# Designing a nanobody against ribosomal silencing factor RsfS

The target was RsfS from Gammaproteobacteria, a protein that keeps the two ribosomal subunits from joining.

Target sequence: MNSEQLLELVTTALEDIKAQNIRTIDVRGKTTLADYMVIASGTSGRHVQSAAESVALEAKKAGIQPLGVEGQESQEWVLVDLNDVIVHVMLPETRDFYNLEKLWLAEEAADTEKAAPEDPSLERVRRLRG

The site spanned a face of its β-sheet, the adjoining loops and a helical stretch near the C-terminus, and mixed hydrophobic with charged side chains. The binder was a nanobody (VHH).

Starting sequence: QVQLQESGGGLVQAGGSLRLSCAASERNAMILAMGWFRQAPGREREFLAQIKWFEDSTYYAESVKDRTTISRDNAKNTVYLEMNNLNADDTGIYFCAALAVVRGPKLKLGVYWGQGTQVTVSS

Here is the predicted structure of the unmutated complex.
């Protein structure tokens, strides 16, 4: 399966689960990470999870083993790594959130956090805000 | 991996303008947005502006929006900051930052910083 066929599989899966504001971005020649980036919104945290799971399931059915699904526990920003296609499923406010100055400051704190012990239950509020 | 290099700092006269550049170099990564921050001595790092890398979306801090422009040149993998009508309060170290997805053992979203460039505004 080439990356364009994989892209169509991904967008179809997202449409079938009624993900919103699906955007496809051709990143060939702009990065070596992937050929395409797909961004979509879910209407709830459960919908974000379900949309990401649907993409991963449909890829597996087509013989493409996902390299990973990251951030599912957040329910706000889930990444599906299909190698040639990277899929972002986000809540609308999280999608807008990376335009906000607070996101940049929160990411700086997270970089400092990598040197400190982590308790997932204590990080729950921070994940919900993104 | 994401590496950022700011340039264009230095001494500027009050009432003048600055134009900073930040060249990005990434490997196994994809930049989603870039931003500019600054830090004056004894103060906290201050957000100035950000731009999405694949969309026409910019956002500015209220304190500087009337005299500040962020722009990008995706072909050169570079983000720019222009700021007019400078005064002494604009003195500080200016930092470029990138929000990026990086593939290591697994895919990770993170913020990456340049080393900064000094801007000094004199009268």
């Amino acid at each position: 399966m080439n990356s364009e066929q994989l892209l169509e599989l991904v967008t179809t899966a997202l449409e079938d689960i009624k993900a919103q504001n699906i955007r496809t971005i051709d990143v060939r020649g702009k990065t070596t990470l992937a050929d395409y980036m797909v961004i979509a919104s879910g209407t709830s945290g459960r919908h974000v999870q379900s949309a990401a799971e649907s993409v991963a399931l449909e890829a597996k059915k087509a013989g493409i083993q996902p390299l990973g699904v990251e951030g599912q526990e957040s329910q706000e920003w889930v990444l599906v790594d299909l190698n040639d296609v990277i899929v972002h499923v986000m809540l609308p406010e999280t999608r807008d959130f990376y335009n906000l100055e607070k996101l940049w400051l929160a990411e700086e704190a997270a970089d400092t956090e990598k040197a400190a012990p982590e308790d997932p239950s204590l990080e729950r509020v921070r994940r919900l805000r993104g | 991996q994401v590496q950022l290099q700011e340039s264009g700092g230095g001494l500027v006269q009050a009432g003048g303008s600055l134009r900073l550049s930040c060249a990005a170099s990434e490997r196994n990564a994809m930049i989603l947005a870039m931003g500019w921050f600054r830090q004056a001595p004894g103060r906290e790092r201050e957000f100035l502006a950000q731009i999405k890398w694949f969309e026409d979306s910019t956002y500015y801090a209220e304190s500087v929006k009337d005299r500040t422009t962020i722009s990008r040149d995706n072909a050169k993998n570079t983000v720019y900051l222009e700021m007019n009508n400078l005064n002494a309060d604009d003195t500080g170290i200016y930092f470029c930052a990138a929000l990026a997805v990086v593939r290591g053992p697994k895919l990770k979203l993170g913020v990456y910083w340049g080393q900064g460039t000094q801007v000094t505004v004199s009268s």

Both chains are numbered sequentially, without an antibody numbering scheme. All structures and outcomes here were computed, and no statement about binding has experimental support. Each variant carried two changes to the nanobody and was compared with the parent sequence, the best design up to that point.

## 1. A29F and Q50L

These changes were predicted to be tolerated, with no clear gain, and the parent sequence stayed. In CDR1, Phe29 kept the hydrogen bond to target Thr31, which used the backbone and so needed no particular side chain. In CDR2, Leu50 traded glutamine's hydrogen bond to target Trp104 for nonpolar contact with Leu100 and Trp104, perhaps an even exchange. The pose shifted.

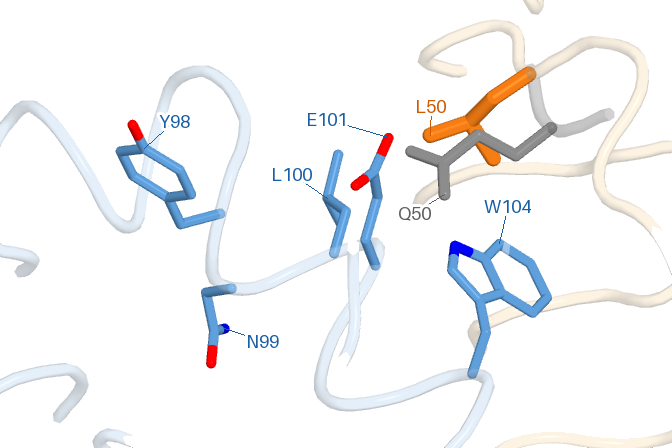
Q50L near target Leu100 and Trp104, with the old side chain gray, the new one orange and target residues blue. Each close-up shows one of several predicted models, with close polar atoms joined by dashes; some don't hold up in repeat predictions, and the text doesn't count them.

## 2. L32P and V111L

Predicted affinity decreased, and neither change was kept. Leu32 in CDR1 had rested against target Met37, Trp77 and His88, whereas proline met only Tyr98. Leu111 in CDR3 added target Leu103 to its contact with Trp104, but the nanobody moved, and its Phe47, Gln50 and Ala97 left that tryptophan. Losing the leucine's fit against the sheet was a plausible cause.

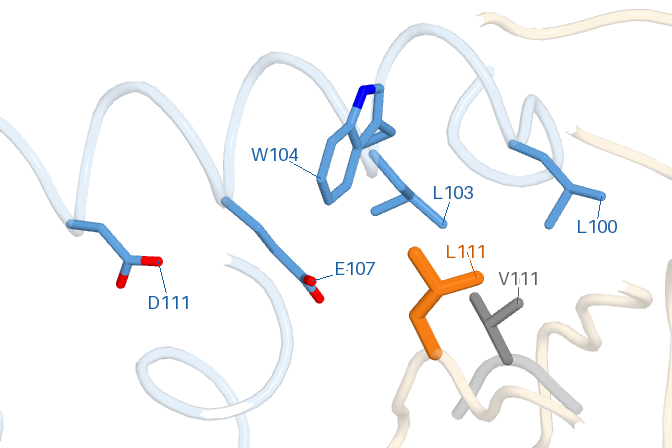
V111L beside target Leu100, Leu103 and Trp104.

## 3. Y59S and L109F

This pair was computed to be unfavorable and was dropped. Position 59 in CDR2 only grazed the target with either residue. In CDR3, Phe109 reached target Leu79 as well as Trp77, but the pose shifted and the nanobody's Phe47 lost target Trp104. The local contacts offered no clear explanation.

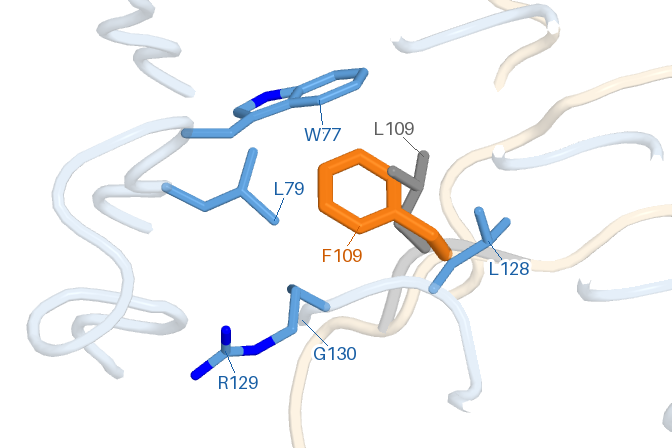
L109F beside target Trp77 and Leu79.

## 4. K52N and L107T

Predicted affinity increased, and this variant became the parent sequence. In CDR2, Lys52 had hardly reached target Arg95, while Asn52 lay against Tyr98. In CDR3, Thr107 gave up leucine's contacts with target Leu33 and Ile86, stayed against Leu79 and Asp81, and hydrogen-bonded to Asp81. A hydroxyl probably suited that carboxylate better than a hydrocarbon did.

The nanobody's Arg103 also gained target Leu67 and the Asn83 backbone, and its Val101 reached target Leu79, although CDR1 lost some contacts.

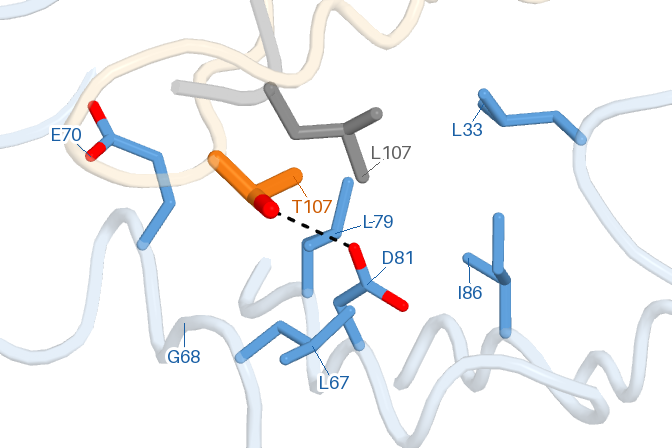
L107T among target Leu33, Leu79, Asp81 and Ile86.

## 5. A97Y and T107V

These CDR3 changes were predicted to impair binding and were discarded. Val107, similar in shape to threonine, touched target Gly68, Leu79 and Asp81 but could not hydrogen-bond through its side chain. The bulky Tyr97 met target Leu100 where alanine had met Trp104, and the pose shifted. Either the missing hydroxyl or the added bulk could have been responsible.

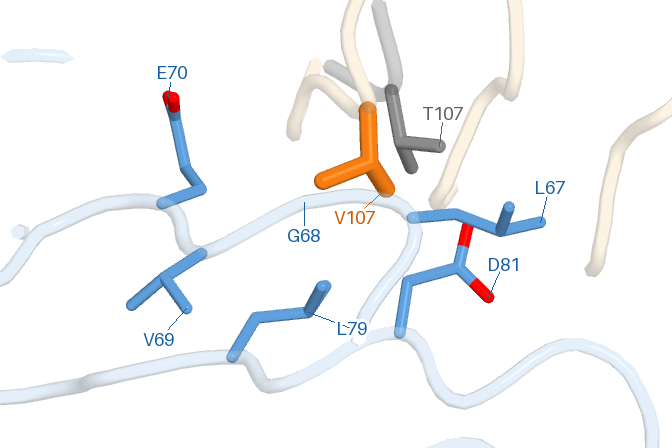
T107V near target Gly68, Leu79 and Asp81.

## 6. F54Q and V101T

The variant was computed to be unfavorable, so the parent sequence remained. Phe54 in CDR2 had covered target Val27, Lys30 and Met37, while glutamine touched Ile25 and Met37 in a shifted pose. Thr101 in CDR3 kept target Leu79 and added Ile86. Both changes put polar groups against largely hydrophobic surface, where shedding water may have gone uncompensated.

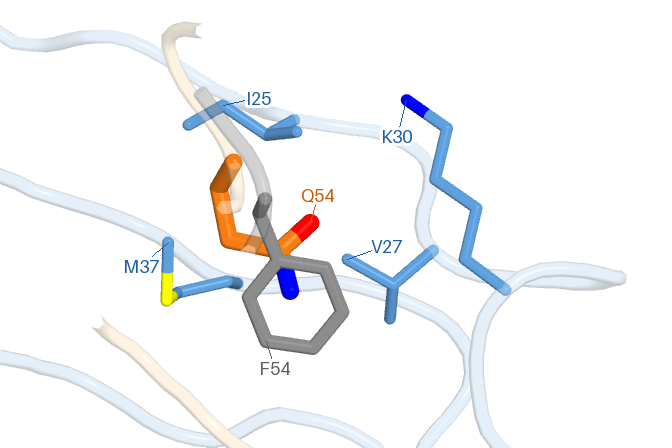
F54Q beside target Ile25, Val27, Lys30 and Met37.

## 7. Y59R and L99M

Predicted affinity was essentially unchanged, and the pair was not adopted. Met99 in CDR3 met the same target residues as leucine had: Trp77, Leu100, Leu103 and Trp104. A flexible hydrophobic residue of similar size apparently served as well. Arg59, like the tyrosine, remained at the fringe of the interface.

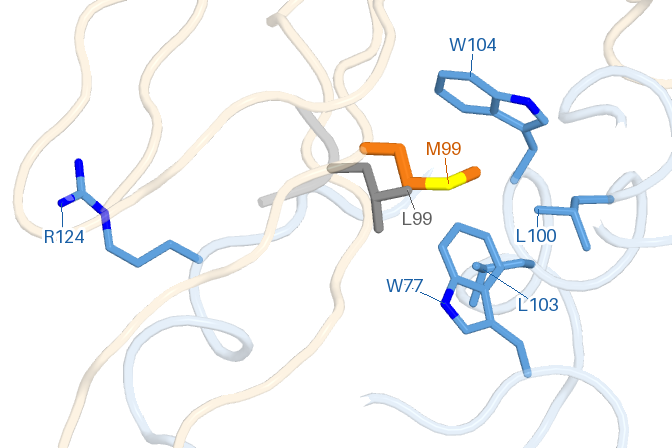
L99M among target Trp77, Leu100, Leu103 and Trp104.

## 8. Q50R and L109S

Both changes together were predicted to be tolerated, though they did not displace the parent sequence. Gln50 had hydrogen-bonded to target Trp104 and the Tyr98 backbone. Arg50 bonded to the Asn99 backbone instead and still touched Leu100. Ser109 exchanged nonpolar contact with target Trp77 and Leu79 for hydrogen bonds to Glu70 and Arg129, suggesting that this position could use polar partners.

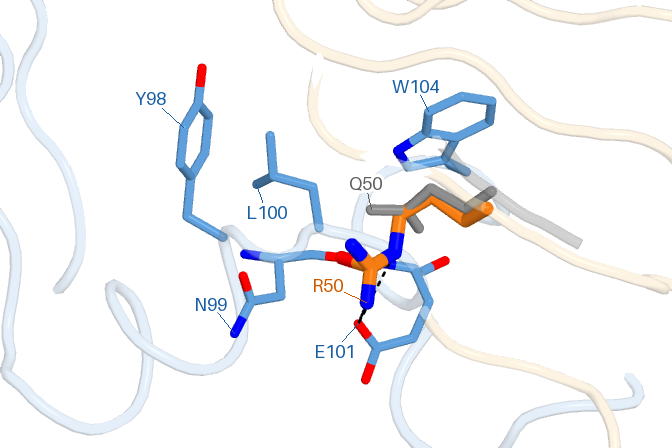
Q50R near target Tyr98, Asn99, Leu100 and Trp104.

## 9. E55F and L109K

This pair was predicted to be advantageous and was carried forward. In CDR2, Glu55 had by now little contact with the target, whereas Phe55 settled against Arg23 and Ile39. Lys109 lost target Leu79 but kept Trp77, and formed a salt bridge and a backbone hydrogen bond with Glu70. Lysine seemed well matched, offering a hydrocarbon stem to the ring and a positive tip to the acid, though Phe55 may have contributed as much.

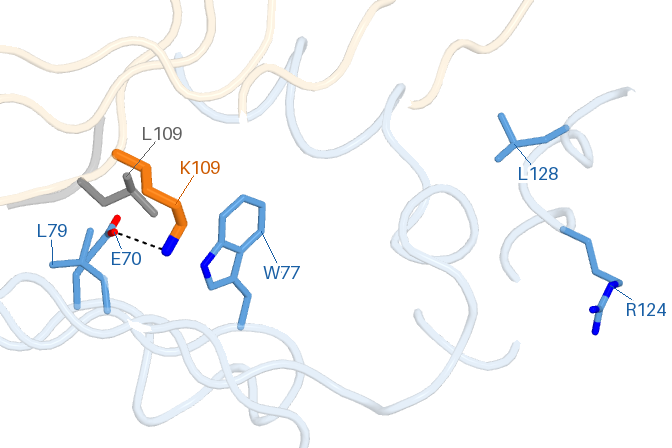
L109K beside target Glu70, Trp77 and Leu79.

## 10. Q50V and L99W

Predicted affinity fell, and the parent sequence was retained. Val50 touched target Trp104 but lost glutamine's hydrogen bond to it and the contact with Leu100. Trp99 kept target Trp77 and Trp104 but lost Leu103, and as the pose moved the nanobody's Leu32 left target His88. Since leucine at 50 and methionine at 99 had been accommodated, shape may have mattered here: valine is short and branched, and tryptophan large and rigid.

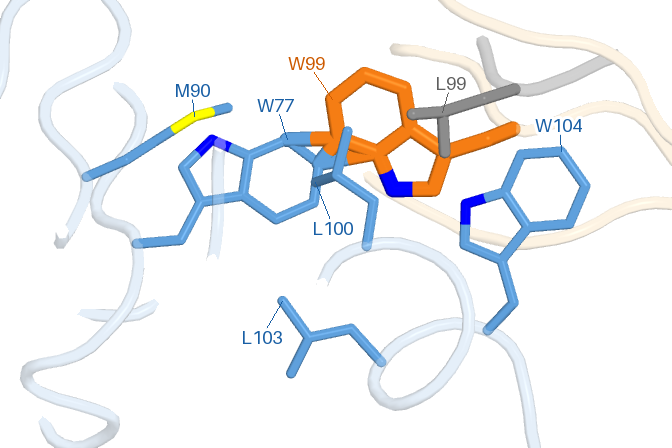
L99W among target Trp77, Leu103 and Trp104.

## 11. R103I and T107K

These CDR3 changes were predicted to be severely damaging and were rejected. The variant could not be placed reliably on the target, so its contacts were unknown. Arg103 had formed a salt bridge with target Asp81, hydrogen-bonded to the Leu33 and Asn83 backbones, and lain against Leu33 and Leu67. Isoleucine could supply none of those polar interactions, and Thr107's hydroxyl bond to the same aspartate was removed too.

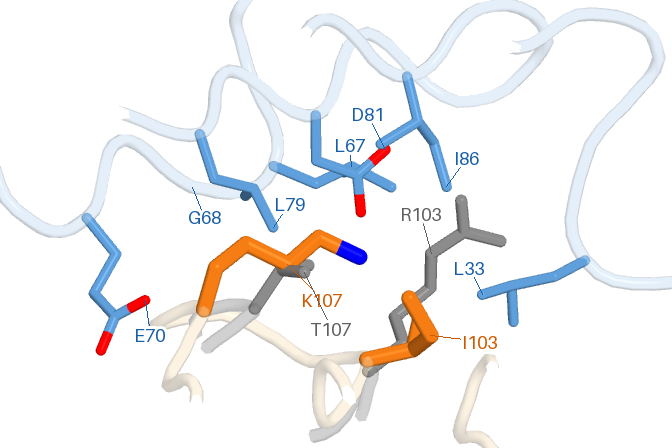
T107K and R103I near target Leu33, Leu67 and Asp81, with the variant laid onto the earlier design's pose.

## 12. G35Y and N52K

The changes were predicted to improve binding and gave a new parent sequence. Gly35 in CDR1 had scarcely met target Trp104. Tyr35 rested against Tyr98 and Leu100 and hydrogen-bonded to the Tyr98 backbone, plausibly filling space that glycine left empty. Asn52 had by then no stable contact, while Lys52 bonded to the backbone of target Arg95 and Asp96 and lay along Tyr98.

The pose shifted, taking the nanobody's Phe37 from target Trp104 to Leu100 and Glu101. Lysine had done little at 52 in the starting design, so its role seemed to depend on its surroundings.

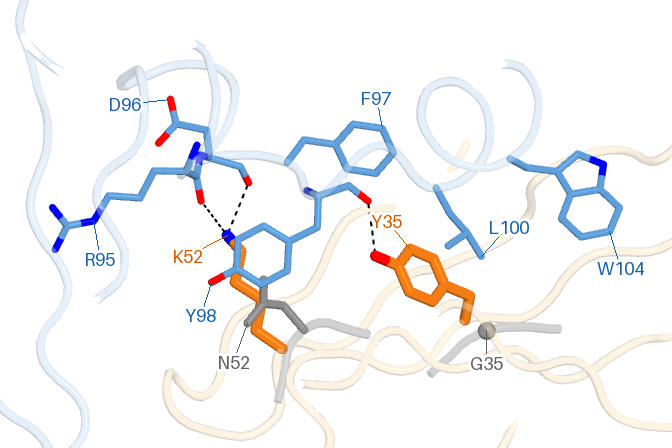
N52K and G35Y near target Arg95, Asp96, Tyr98 and Leu100.

## 13. L32A and R103N

Predicted affinity dropped sharply, and the variant was set aside. No dependable binding pose emerged. Alanine was probably too small to replace Leu32 against target Trp77 and His88. Asparagine can hydrogen-bond, but it lacked the charge and reach with which Arg103 had engaged target Asp81 and the nearby backbone.

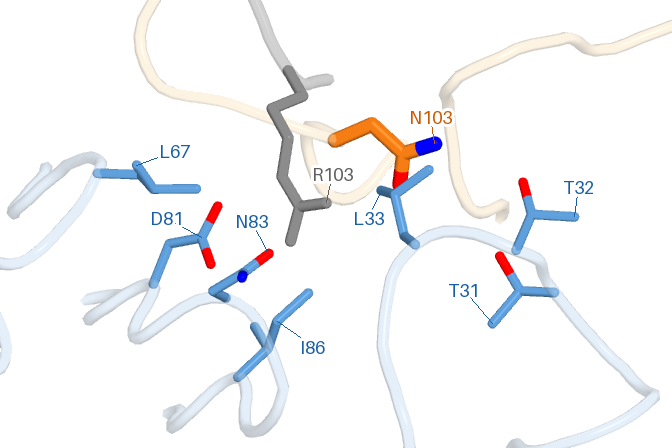
R103N near target Leu33, Asp81 and Asn83, with the variant superposed on the earlier design's pose.

## 14. F55S and K109A

This pair was computed to be strongly unfavorable and was not kept. Phe55 had covered target Arg23, Ile25 and Ile39, but serine found no lasting partner. Ala109 still touched target Trp77, yet lost lysine's bond to its backbone and the salt bridge to Glu70. The nanobody adopted a different pose, possibly because two separate anchors were trimmed at once.

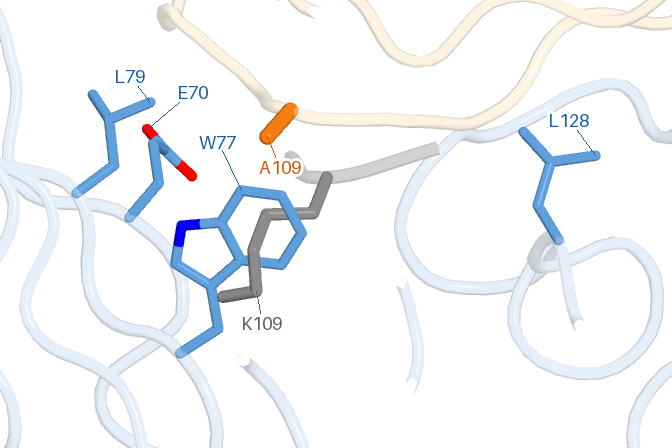
K109A beside target Glu70 and Trp77.

## 15. K52W and F55L

The outcome was predicted to be neutral, leaving the parent sequence in place. Trp52 lost the bond to target Asp96, kept the one to the Arg95 backbone, and lay against Trp77, Met90, Arg95 and Tyr98. Leu55 held target Arg23 and Ile39 but not Ile25. Both positions appeared to accept other sizeable side chains, although a gain at one could have masked a loss at the other.

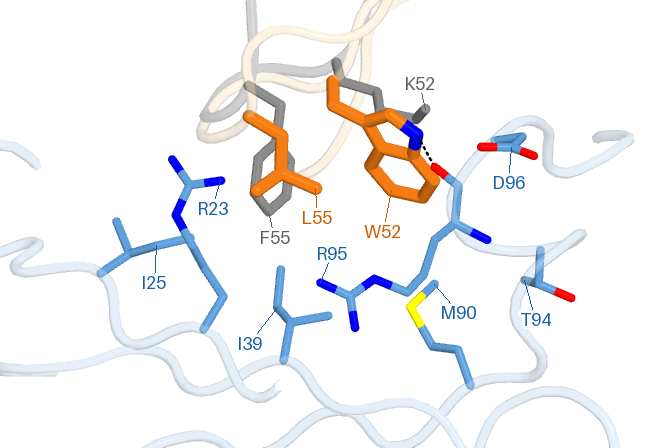
K52W and F55L near target Arg23, Ile39, Met90 and Arg95.

## 16. K52E and R103M

These changes were predicted to impair binding greatly and were discarded. The modelling gave no trustworthy placement. Glutamate could not donate the hydrogen bonds that Lys52 had made to the backbone of target Arg95 and Asp96. Methionine offered much of Arg103's length, but no charge for target Asp81. Every replacement of Arg103 had coincided with a large predicted loss, which implicated it, although it was never changed alone.

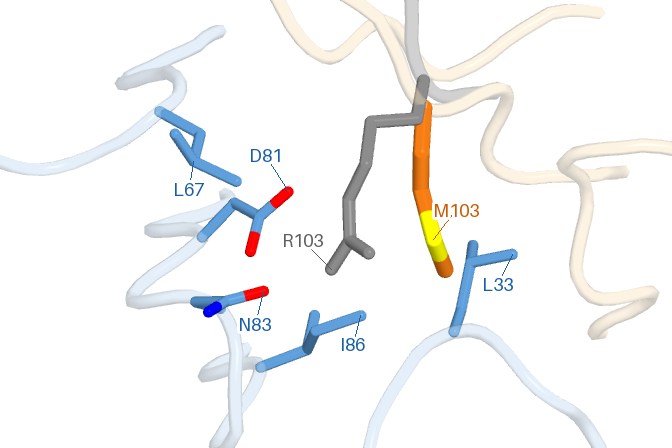
R103M near target Leu33, Asp81 and Asn83, with the variant overlaid on the earlier design's pose.

## 17. L32V and Y59N

Predicted affinity decreased, so the parent sequence stood. Val32 lost leucine's hold on target Trp77 and His88 and only brushed Met37 and Tyr98. Asn59 touched target Phe97, as tyrosine had. The pose shifted, and the nanobody's Lys52 lost its bond to target Arg95. As with proline and alanine, the shorter residue at 32 probably could not reach far enough.

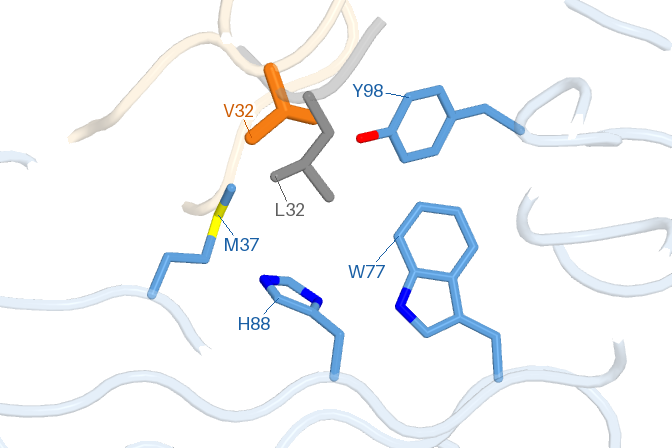
L32V near target Met37, Trp77, His88 and Tyr98.

## 18. A29F and Y112H

The variant was computed to be unfavorable and was not adopted. Ala29 had only skimmed target Thr31 and Leu33, and Phe29 made a backbone hydrogen bond to Thr31. Position 112 in CDR3 had no persistent contact with either residue. The pose moved, costing the nanobody's Tyr35 its bond to target Tyr98 and its Gln50 the contact with target Phe97. The changed residues' own contacts did not explain this.

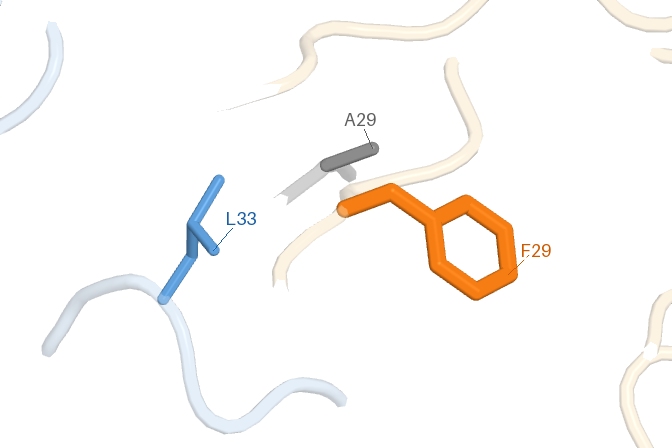
A29F near target Leu33, with the old binder laid onto the new pose.

## The best design

Variant 12 was best overall, with a confidently modelled interface and far better predicted binding than the start. It carried G35Y, E55F, L107T and L109K, with position 52 back at its original lysine.

Final sequence: QVQLQESGGGLVQAGGSLRLSCAASERNAMILAMYWFRQAPGREREFLAQIKWFFDSTYYAESVKDRTTISRDNAKNTVYLEMNNLNADDTGIYFCAALAVVRGPKTKKGVYWGQGTQVTVSS

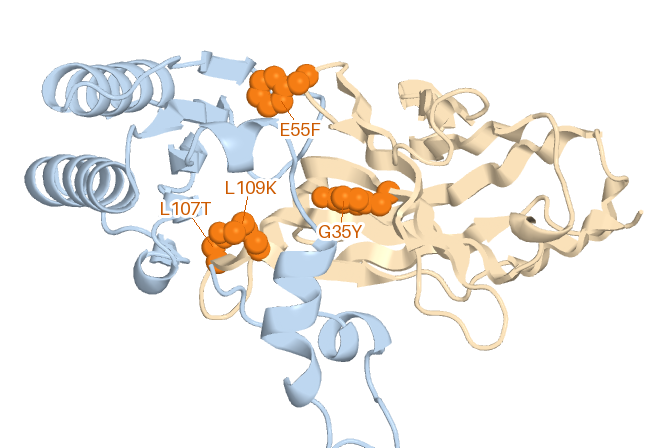
The whole final complex, with the target pale blue, the binder pale orange and side chains that differ from the start as orange spheres.

## What this target wants from a binder

Because changes came in pairs, each preference is an inference. In CDR3, the predictions favored polar partners for the target's acids: Arg103 and the Thr107 hydroxyl for Asp81, and Lys109 for Glu70.

They also favored hydrophobic cover for the sheet, with Leu32 against target Trp77 and His88, Phe54 over target Val27 and Met37, and phenylalanine or leucine at 55 against target Ile39. Around target Arg95 to Leu100, they favored Tyr35 and a large hydrogen-bond donor at 52, either lysine or tryptophan. Leucine or methionine suited position 99, beside target Trp77 and Leu103.

The predictions argued against replacing Arg103, shortening Leu32, losing the hydroxyl at 107, making 54 polar, trimming 55 and 109 together, or adding large aromatic rings at 97 or 99.